The target is a Bacteroidota tryptophan synthase beta chain-like PALP domain-containing protein.

Target sequence: MSSLNSKSLKKGIICSSASNHAQGVAYACNKLNVKGIIYMPITTPLQKIDQVNYFGKKSIEIILTGNTYDGAQQAAMAHSIESNIEFINPFDDLKVIEGPATVGM

Starting minibinder sequence: DSSSAKAAALAFMEKVKERLEKLMESGNPEDLMAFLDEMMESPEFQKFMDYYEENEEELEEFMAKNPSYEMIHALIIAGVFLRRLEARLAQ

The predicted pose of the binder on its target:
């Protein structure tokens, strides 16, 4: 076990999403056989949940919590810190993007 | 630089969007996943991802204004995550 020298992807990754990036994360997790824990607000449409499961197959777990995207993100970040699992948010990693103005507006 | 790179990127996005729509309509998950696996590793997609990374703000704004590109946006995120995760796994 050489994972001791970095935050290991063997524990998987955690993300939060109320947008379409959850599907991309799910696909990548399945492709690379990396566990993905995806937090979404409880208001997430079933069709979105089904799409994320469709791409993620058995590599992902969806956790529904929070009444808003911000609540789901807070829970995801807390889980990441407590369990030492890397939290990934594509918007932060890709670049500072004119944010999720369409979410929570 | 010329606007031909932008036109090529938009044409690529449109072509892939139409292909994905057909595959989703057919309902054969093996065909969809095989297409995704081949496309995500193709030189054409890698060139598109290079363009995206250099023109991120413009393309993100375009896709935000055009909801029909939601599937392509998800594929772009998959491309970003694949590149990032592969680098982490290789160290």
């Amino acid at each position: 076990m050489s994972s001791l020298n970095s935050k290991s992807l063997k524990k998987g990754i955690i993300c939060s999403s109320a947008s379409n990036h959850a599907q991309g994360v799910a696909y990548a997790c399945n492709k690379l056989n990396v566990k993905g824990i995806i937090y979404m607000p409880i208001t997430t449409p079933l069709q979105k949940i089904d799409q994320v499961n469709y791409f993620g197959k058995k590599s992902i777990e969806i956790i529904l919590t929070g009444n808003t995207y911000d609540g789901a993100q807070q829970a995801a970040m807390a889980h990441s810190i407590e369990s030492n699992i890397e939290f990934i948010n594509p918007f932060d990693d890709l670049k500072v993007i004119e944010g999720p103005a369409t979410v929570g507006m | 630089d010329s606007s031909s790179a932008k036109a090529a990127a938009l044409a690529f996005m449109e072509k892939v969007k139409e292909r994905l729509e057909k595959l989703m309509e057919s309902g054969n998950p093996e065909d969809l996943m095989a297409f995704l696996d081949e496309m995500m590793e193709s030189p054409e997609f890698q060139k598109f991802m290079d363009y995206y990374e250099e023109n991120e703000e413009e393309l993100e704004e375009f896709m935000a204004k055009n909801p029909s590109y939601e599937m392509i946006h998800a594929l772009i995120i998959a491309g970003v995550f694949l590149r990032r995760l592969e680098a982490r796994l290789a160290q």

Every structure and every effect on binding described here comes from computation, not experiment.

What happens when A78E and L85F enter the starting binder together? Both sit in helix 4, where A78 rests against target G24 and Y27, and L85 against target L32.

Result: The design comes out behind in the prediction, so the start remains the running best. E78 keeps its neighbours and F85 adds target I13, A28 and C29, but the binder shifts and its E70 loses a salt bridge to target K48. Crowding is plausible, though neither mutation can be blamed alone.

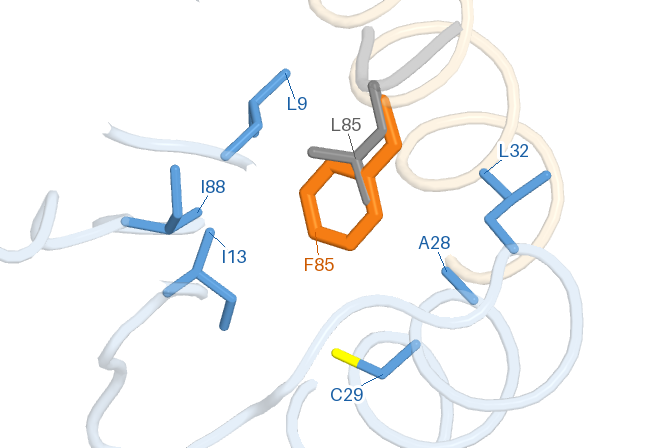
L85F, with the old side chain gray, the new one orange, and target L9, I13, A28, C29, L32 and I88 blue. These views use one predicted model apiece and draw its polar contacts as dashes; the description keeps to bonds found in a majority of the models.

What does L82V do to helix 4, where the leucine touches target A28, K31 and L32?

Result: The prediction puts this design ahead, and it becomes the running best. V82 keeps target A28 and K31 and trades L32 for Y27. A shorter nonpolar side chain may fit more comfortably against this target helix.

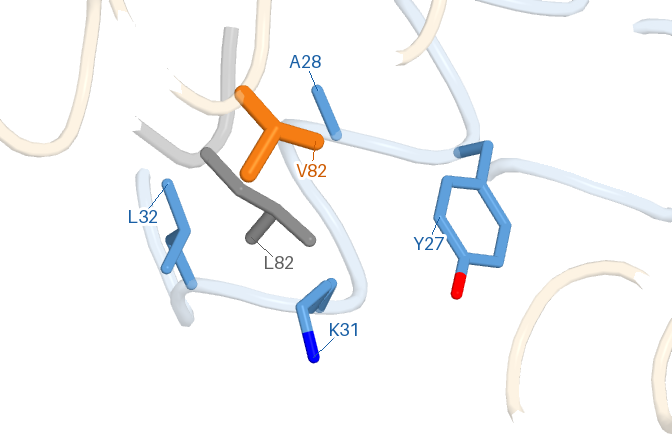
L82V beside target Y27, A28, K31 and L32.

How does A78G fare? In the running best, this alanine lies against target G24.

Result: It falls behind in the prediction, and A78 stays. Glycine only grazes target G24 and A28. The alanine methyl probably fills a small space over G24, which has no side chain, and glycine also tends to destabilize helices.

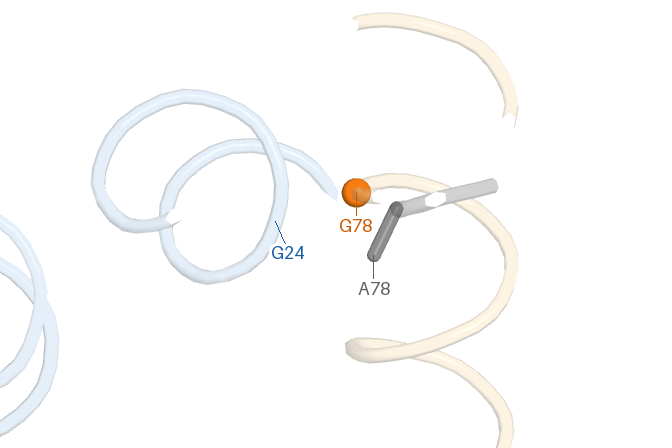
A78G opposite target G24.

What follows from M63Y, at a helix 3 methionine with no lasting target contact?

Result: This design trails in the prediction and is dropped. Y63 makes no consistent contact either, while binder E56 gains a salt bridge to target K95. The contacts do not explain the setback.

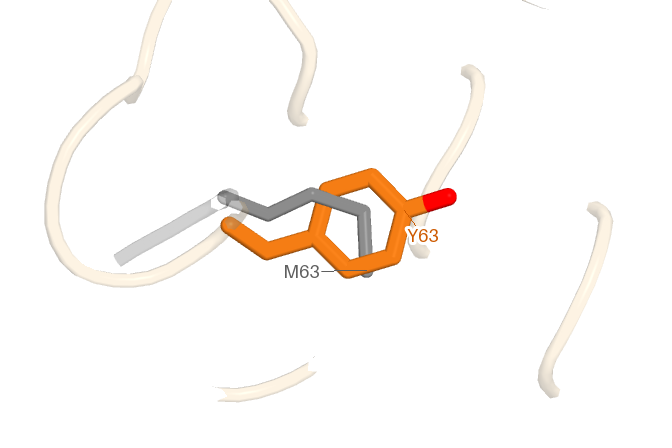
M63Y, with the old binder laid onto the new pose and no target residue close enough to draw.

What is the effect of L85Q, where the leucine now meets target A28 and L32?

Result: The design lands far behind in the prediction, so L85 stays. Glutamine keeps only target L32. Binder F81 moves from target V25 and P90 to C29 and L32, and binder R84 loses a hydrogen bond to the backbone of target N89. A polar amide probably suits this nonpolar patch poorly, since burial costs it hydrogen bonds with water.

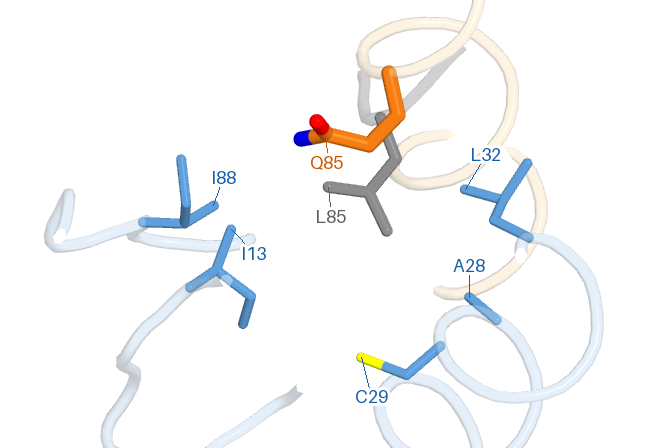
L85Q among target I13, A28, C29, L32 and I88.

How do E56D and F81W fare together? E56, in helix 3, has no regular target partner, while F81, in helix 4, nestles among target I13, V25, A28, I88 and P90.

Result: The prediction is about level, and neither mutation is kept. D56 forms a salt bridge with target K95, W81 loses target I13 and A28, and binder R84 loses hydrogen bonds to the target backbone. Gains and losses may cancel.

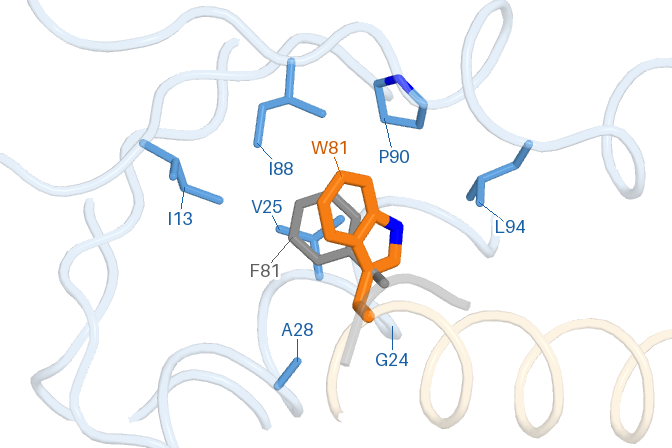
F81W among target I13, G24, V25, A28, I88, P90 and L94.

What does L89A do near the end of helix 4, where the leucine leans on target L9?

Result: Little changes in the prediction, and L89 remains. Alanine hardly reaches target L9, while binder V82 picks up target L32. The leucine's contact appears to contribute little.

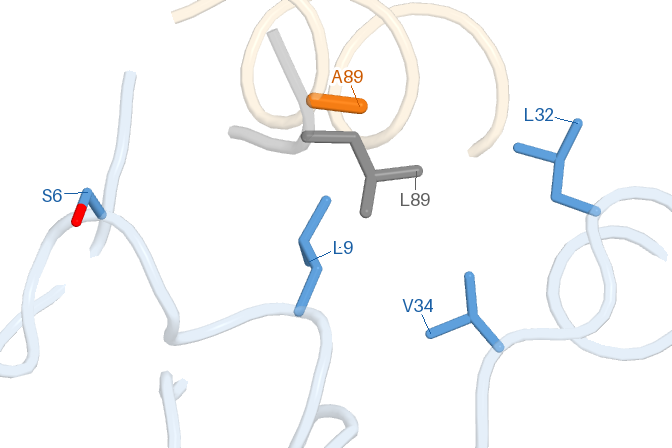
L89A near target S6, L9, L32 and V34.

What about A64G, at a helix 3 alanine without a persistent target contact?

Result: The design comes out neither ahead nor behind in the prediction and is set aside. Glycine also has no regular partner, and a new contact between binder E60 and target F91 brings no evident benefit.

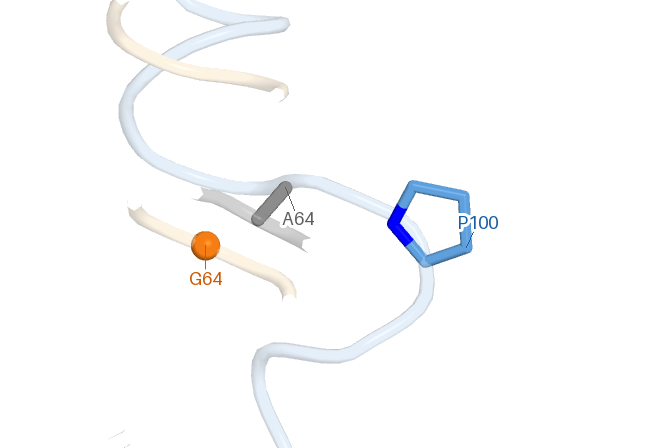
A64G with target P100.

What happens when L36F is paired with I77T? L36, in helix 2, touches target Y27 and F55 and makes a backbone hydrogen bond with Y27. I77, in helix 4, touches target H21.

Result: The pair comes out ahead in the prediction, and both join L82V in the running best. F36 still lies against target Y27 and F55, without the hydrogen bond. T77 hydrogen-bonds to target H21 and also reaches G24, P90 and F91. Binder M33 and D37 gain packing against target K57 and Y27, respectively. Aromatic packing, a hydroxyl partner for the histidine, or both could be responsible.

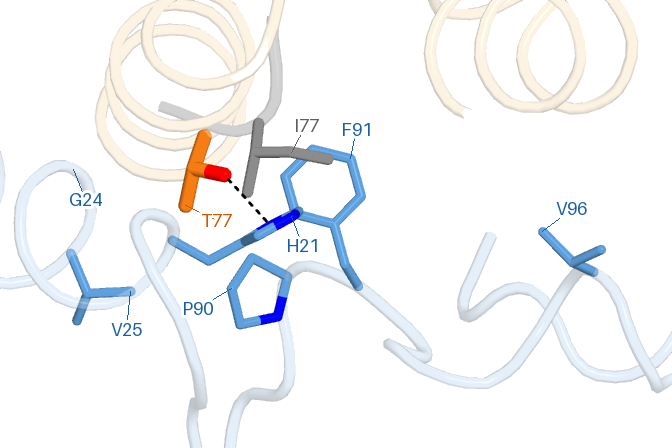
I77T among target H21, G24, V25, P90, F91 and V96.

How does R88A fare? This helix 4 arginine lies against target L9 and forms a salt bridge with target E86.

Result: It moves ahead in the prediction and is carried into the running best. The salt bridge goes, but A88 sits against target L4, N5 and L9, and its backbone hydrogen-bonds to that of target S6. Binder E70 also gains a backbone hydrogen bond with target N20. A small side chain probably lets the target's N-terminal stretch approach more closely.

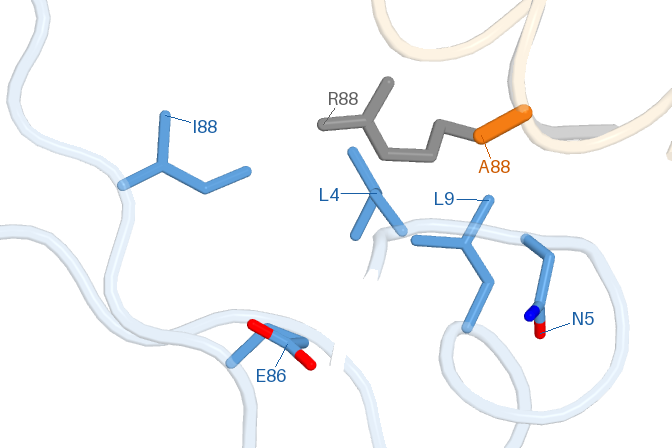
R88A with target L4, N5, L9, E86 and I88.

What does L32I do in binder helix 2, where the leucine touches target F55?

Result: The predicted standing is much the same, and leucine stays. Isoleucine only brushes target F55, which suggests that close packing at this position is not critical.

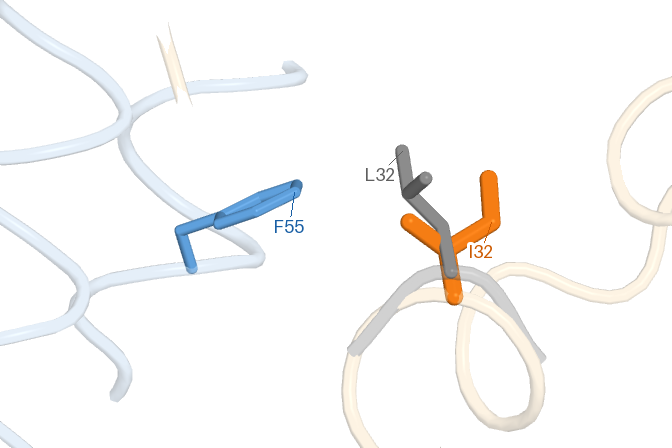
Binder L32I beside target F55.

What comes of combining I76V and F81V in helix 4? I76 has no lasting target contact, whereas F81 touches target I13, V25, I88 and P90.

Result: The design roughly ties in the prediction and is not adopted. V81 touches just target A28 and P90, while V76 reaches target F91 and binder T77 gains contact with P90. Either the ring is dispensable or the new contacts make up for it.

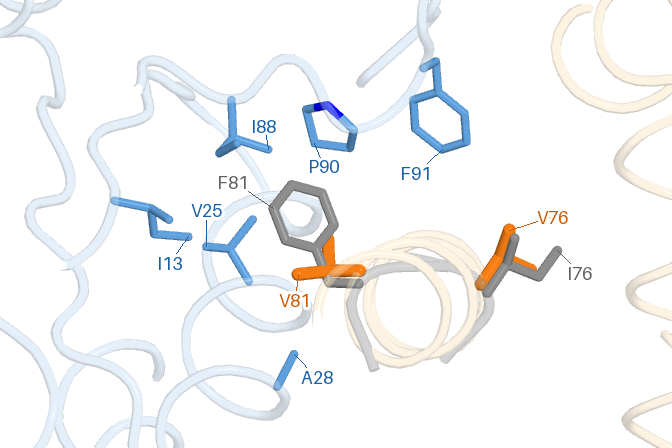
F81V and I76V with target I13, V25, A28, I88, P90 and F91.

How does R84K fare, at a helix 4 arginine that now only skims target L4, I88, N89, P90 and D93?

Result: The prediction hardly moves, so R84 remains. Lysine lightly touches target L4 and I88. Both side chains are long, positive and loosely engaged, which may make them interchangeable.

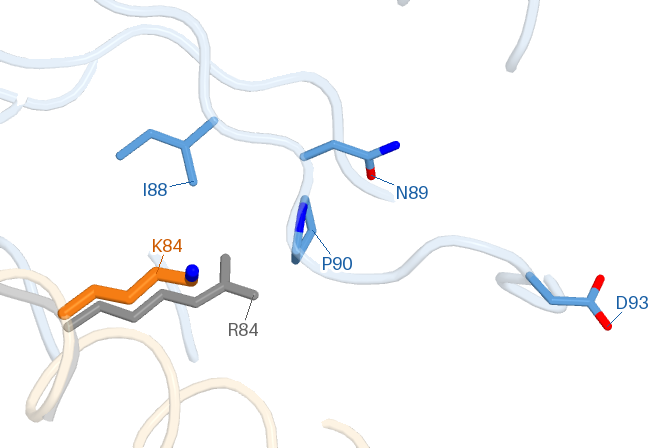
R84K near target I88, N89, P90 and D93.

What does A90N do at the end of helix 4, where alanine has no regular target partner?

Result: It stays about even in the prediction and is left out. Asparagine finds no partner either, as expected for a position outside the interface.

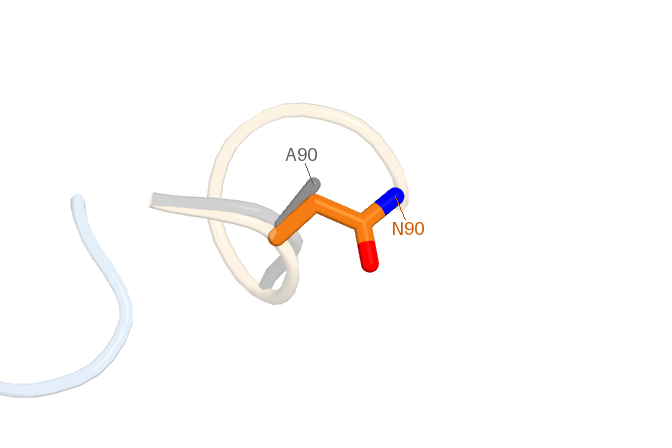
A90N, with no target residue close enough to draw.

What happens with M33Q and A88Q together? M33, in helix 2, touches target Y27, Y54, F55 and K57. A88 touches target L4, N5 and L9 and shares a backbone hydrogen bond with S6.

Result: The prediction places the pair behind, and both are discarded. Q33 keeps target Y27 and hydrogen-bonds to K57 but loses Y54 and F55. Q88 keeps target L9 and hydrogen-bonds to target E86 but loses L4, N5 and S6. The new bonds seem not to repay the lost contacts, though either mutation could be responsible.

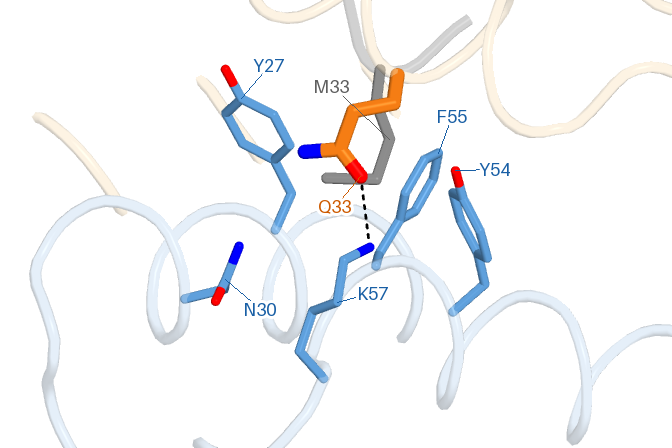
M33Q among target Y27, N30, Y54, F55 and K57.

What is the effect of E56A, where the glutamate now just grazes target D93?

Result: The design keeps pace in the prediction, and E56 stays. Alanine makes only a glancing contact with target L94, so the charge here seems unimportant.

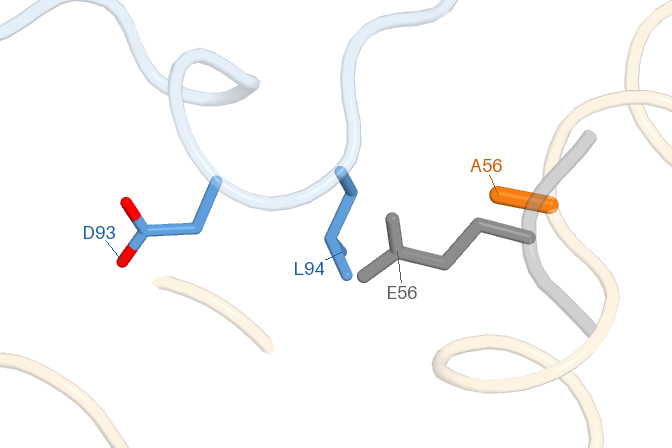
E56A near target D93 and L94.

How do E56L and T77M fare together? E56 brushes target D93, while T77 hydrogen-bonds to target H21 and touches H21 and G24.

Result: They come out about level in the prediction and are not kept. L56 meets target L94, M77 touches H21 without the hydrogen bond, and binder F81 loses target I13. The bond to H21 may be optional, unless L56 compensates for it.

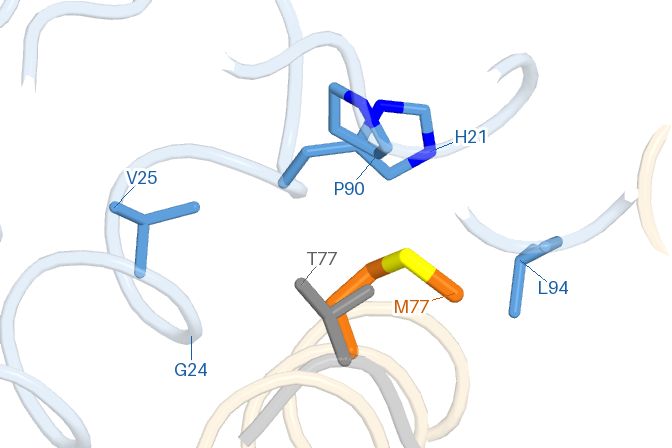
T77M among target H21, G24, V25, P90 and L94.

What if E56L comes with L32V instead? Binder L32 rests on target F55, and E56 only just reaches target D93.

Result: The prediction shows no clear difference, and the running best stands. V32 retains target F55, and L56 lies against target L94 and K95. Extra packing from helix 3 appears to add little.

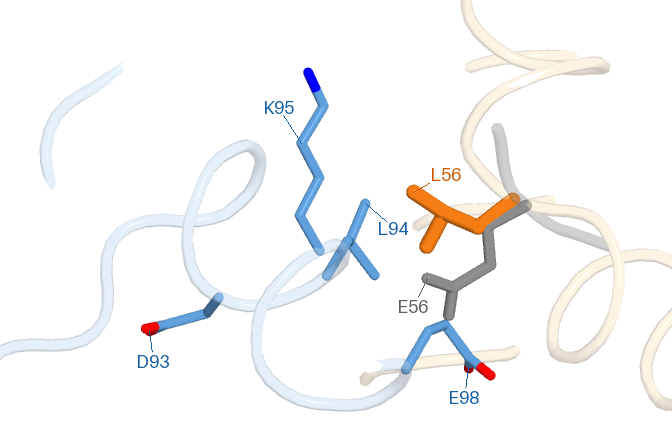
E56L near target D93, L94, K95 and E98.

The best design overall carries L36F, I77T, L82V and R88A. It comes out far ahead of the start in the prediction, with a confidently modelled interface.

Final sequence: DSSSAKAAALAFMEKVKERLEKLMESGNPEDLMAFFDEMMESPEFQKFMDYYEENEEELEEFMAKNPSYEMIHALITAGVFVRRLEAALAQ

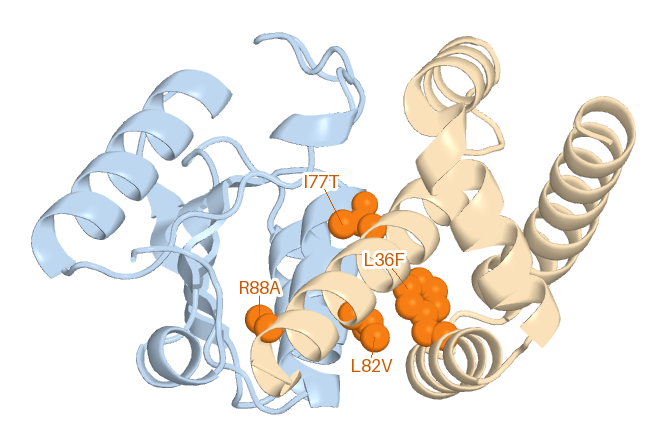
The whole final complex, with the target pale blue, the binder pale orange and side chains that differ from the start as orange spheres.

The predictions favor a largely nonpolar interface carried by binder helices 2 and 4. Along helix 4, they favor alanine at 78 over target G24, valine at 82 against target Y27, A28 and K31, and leucine at 85 beside target A28 and L32. Alanine at 88, close to the target's N-terminal stretch, is preferred to a salt-bridging arginine.

In helix 2, M33 and F36 cover the target's aromatic patch around Y27 and F55. F36 is favored jointly with T77, whose hydroxyl can pair with target H21. Binder positions 32, 56, 84, 89 and 90 tolerate the mutations tried, as does 81 in paired changes.

Above all, the predictions argue against polar glutamine at 85. They also disfavor glycine at 78, tyrosine at 63, and the pairs A78E with L85F and M33Q with A88Q.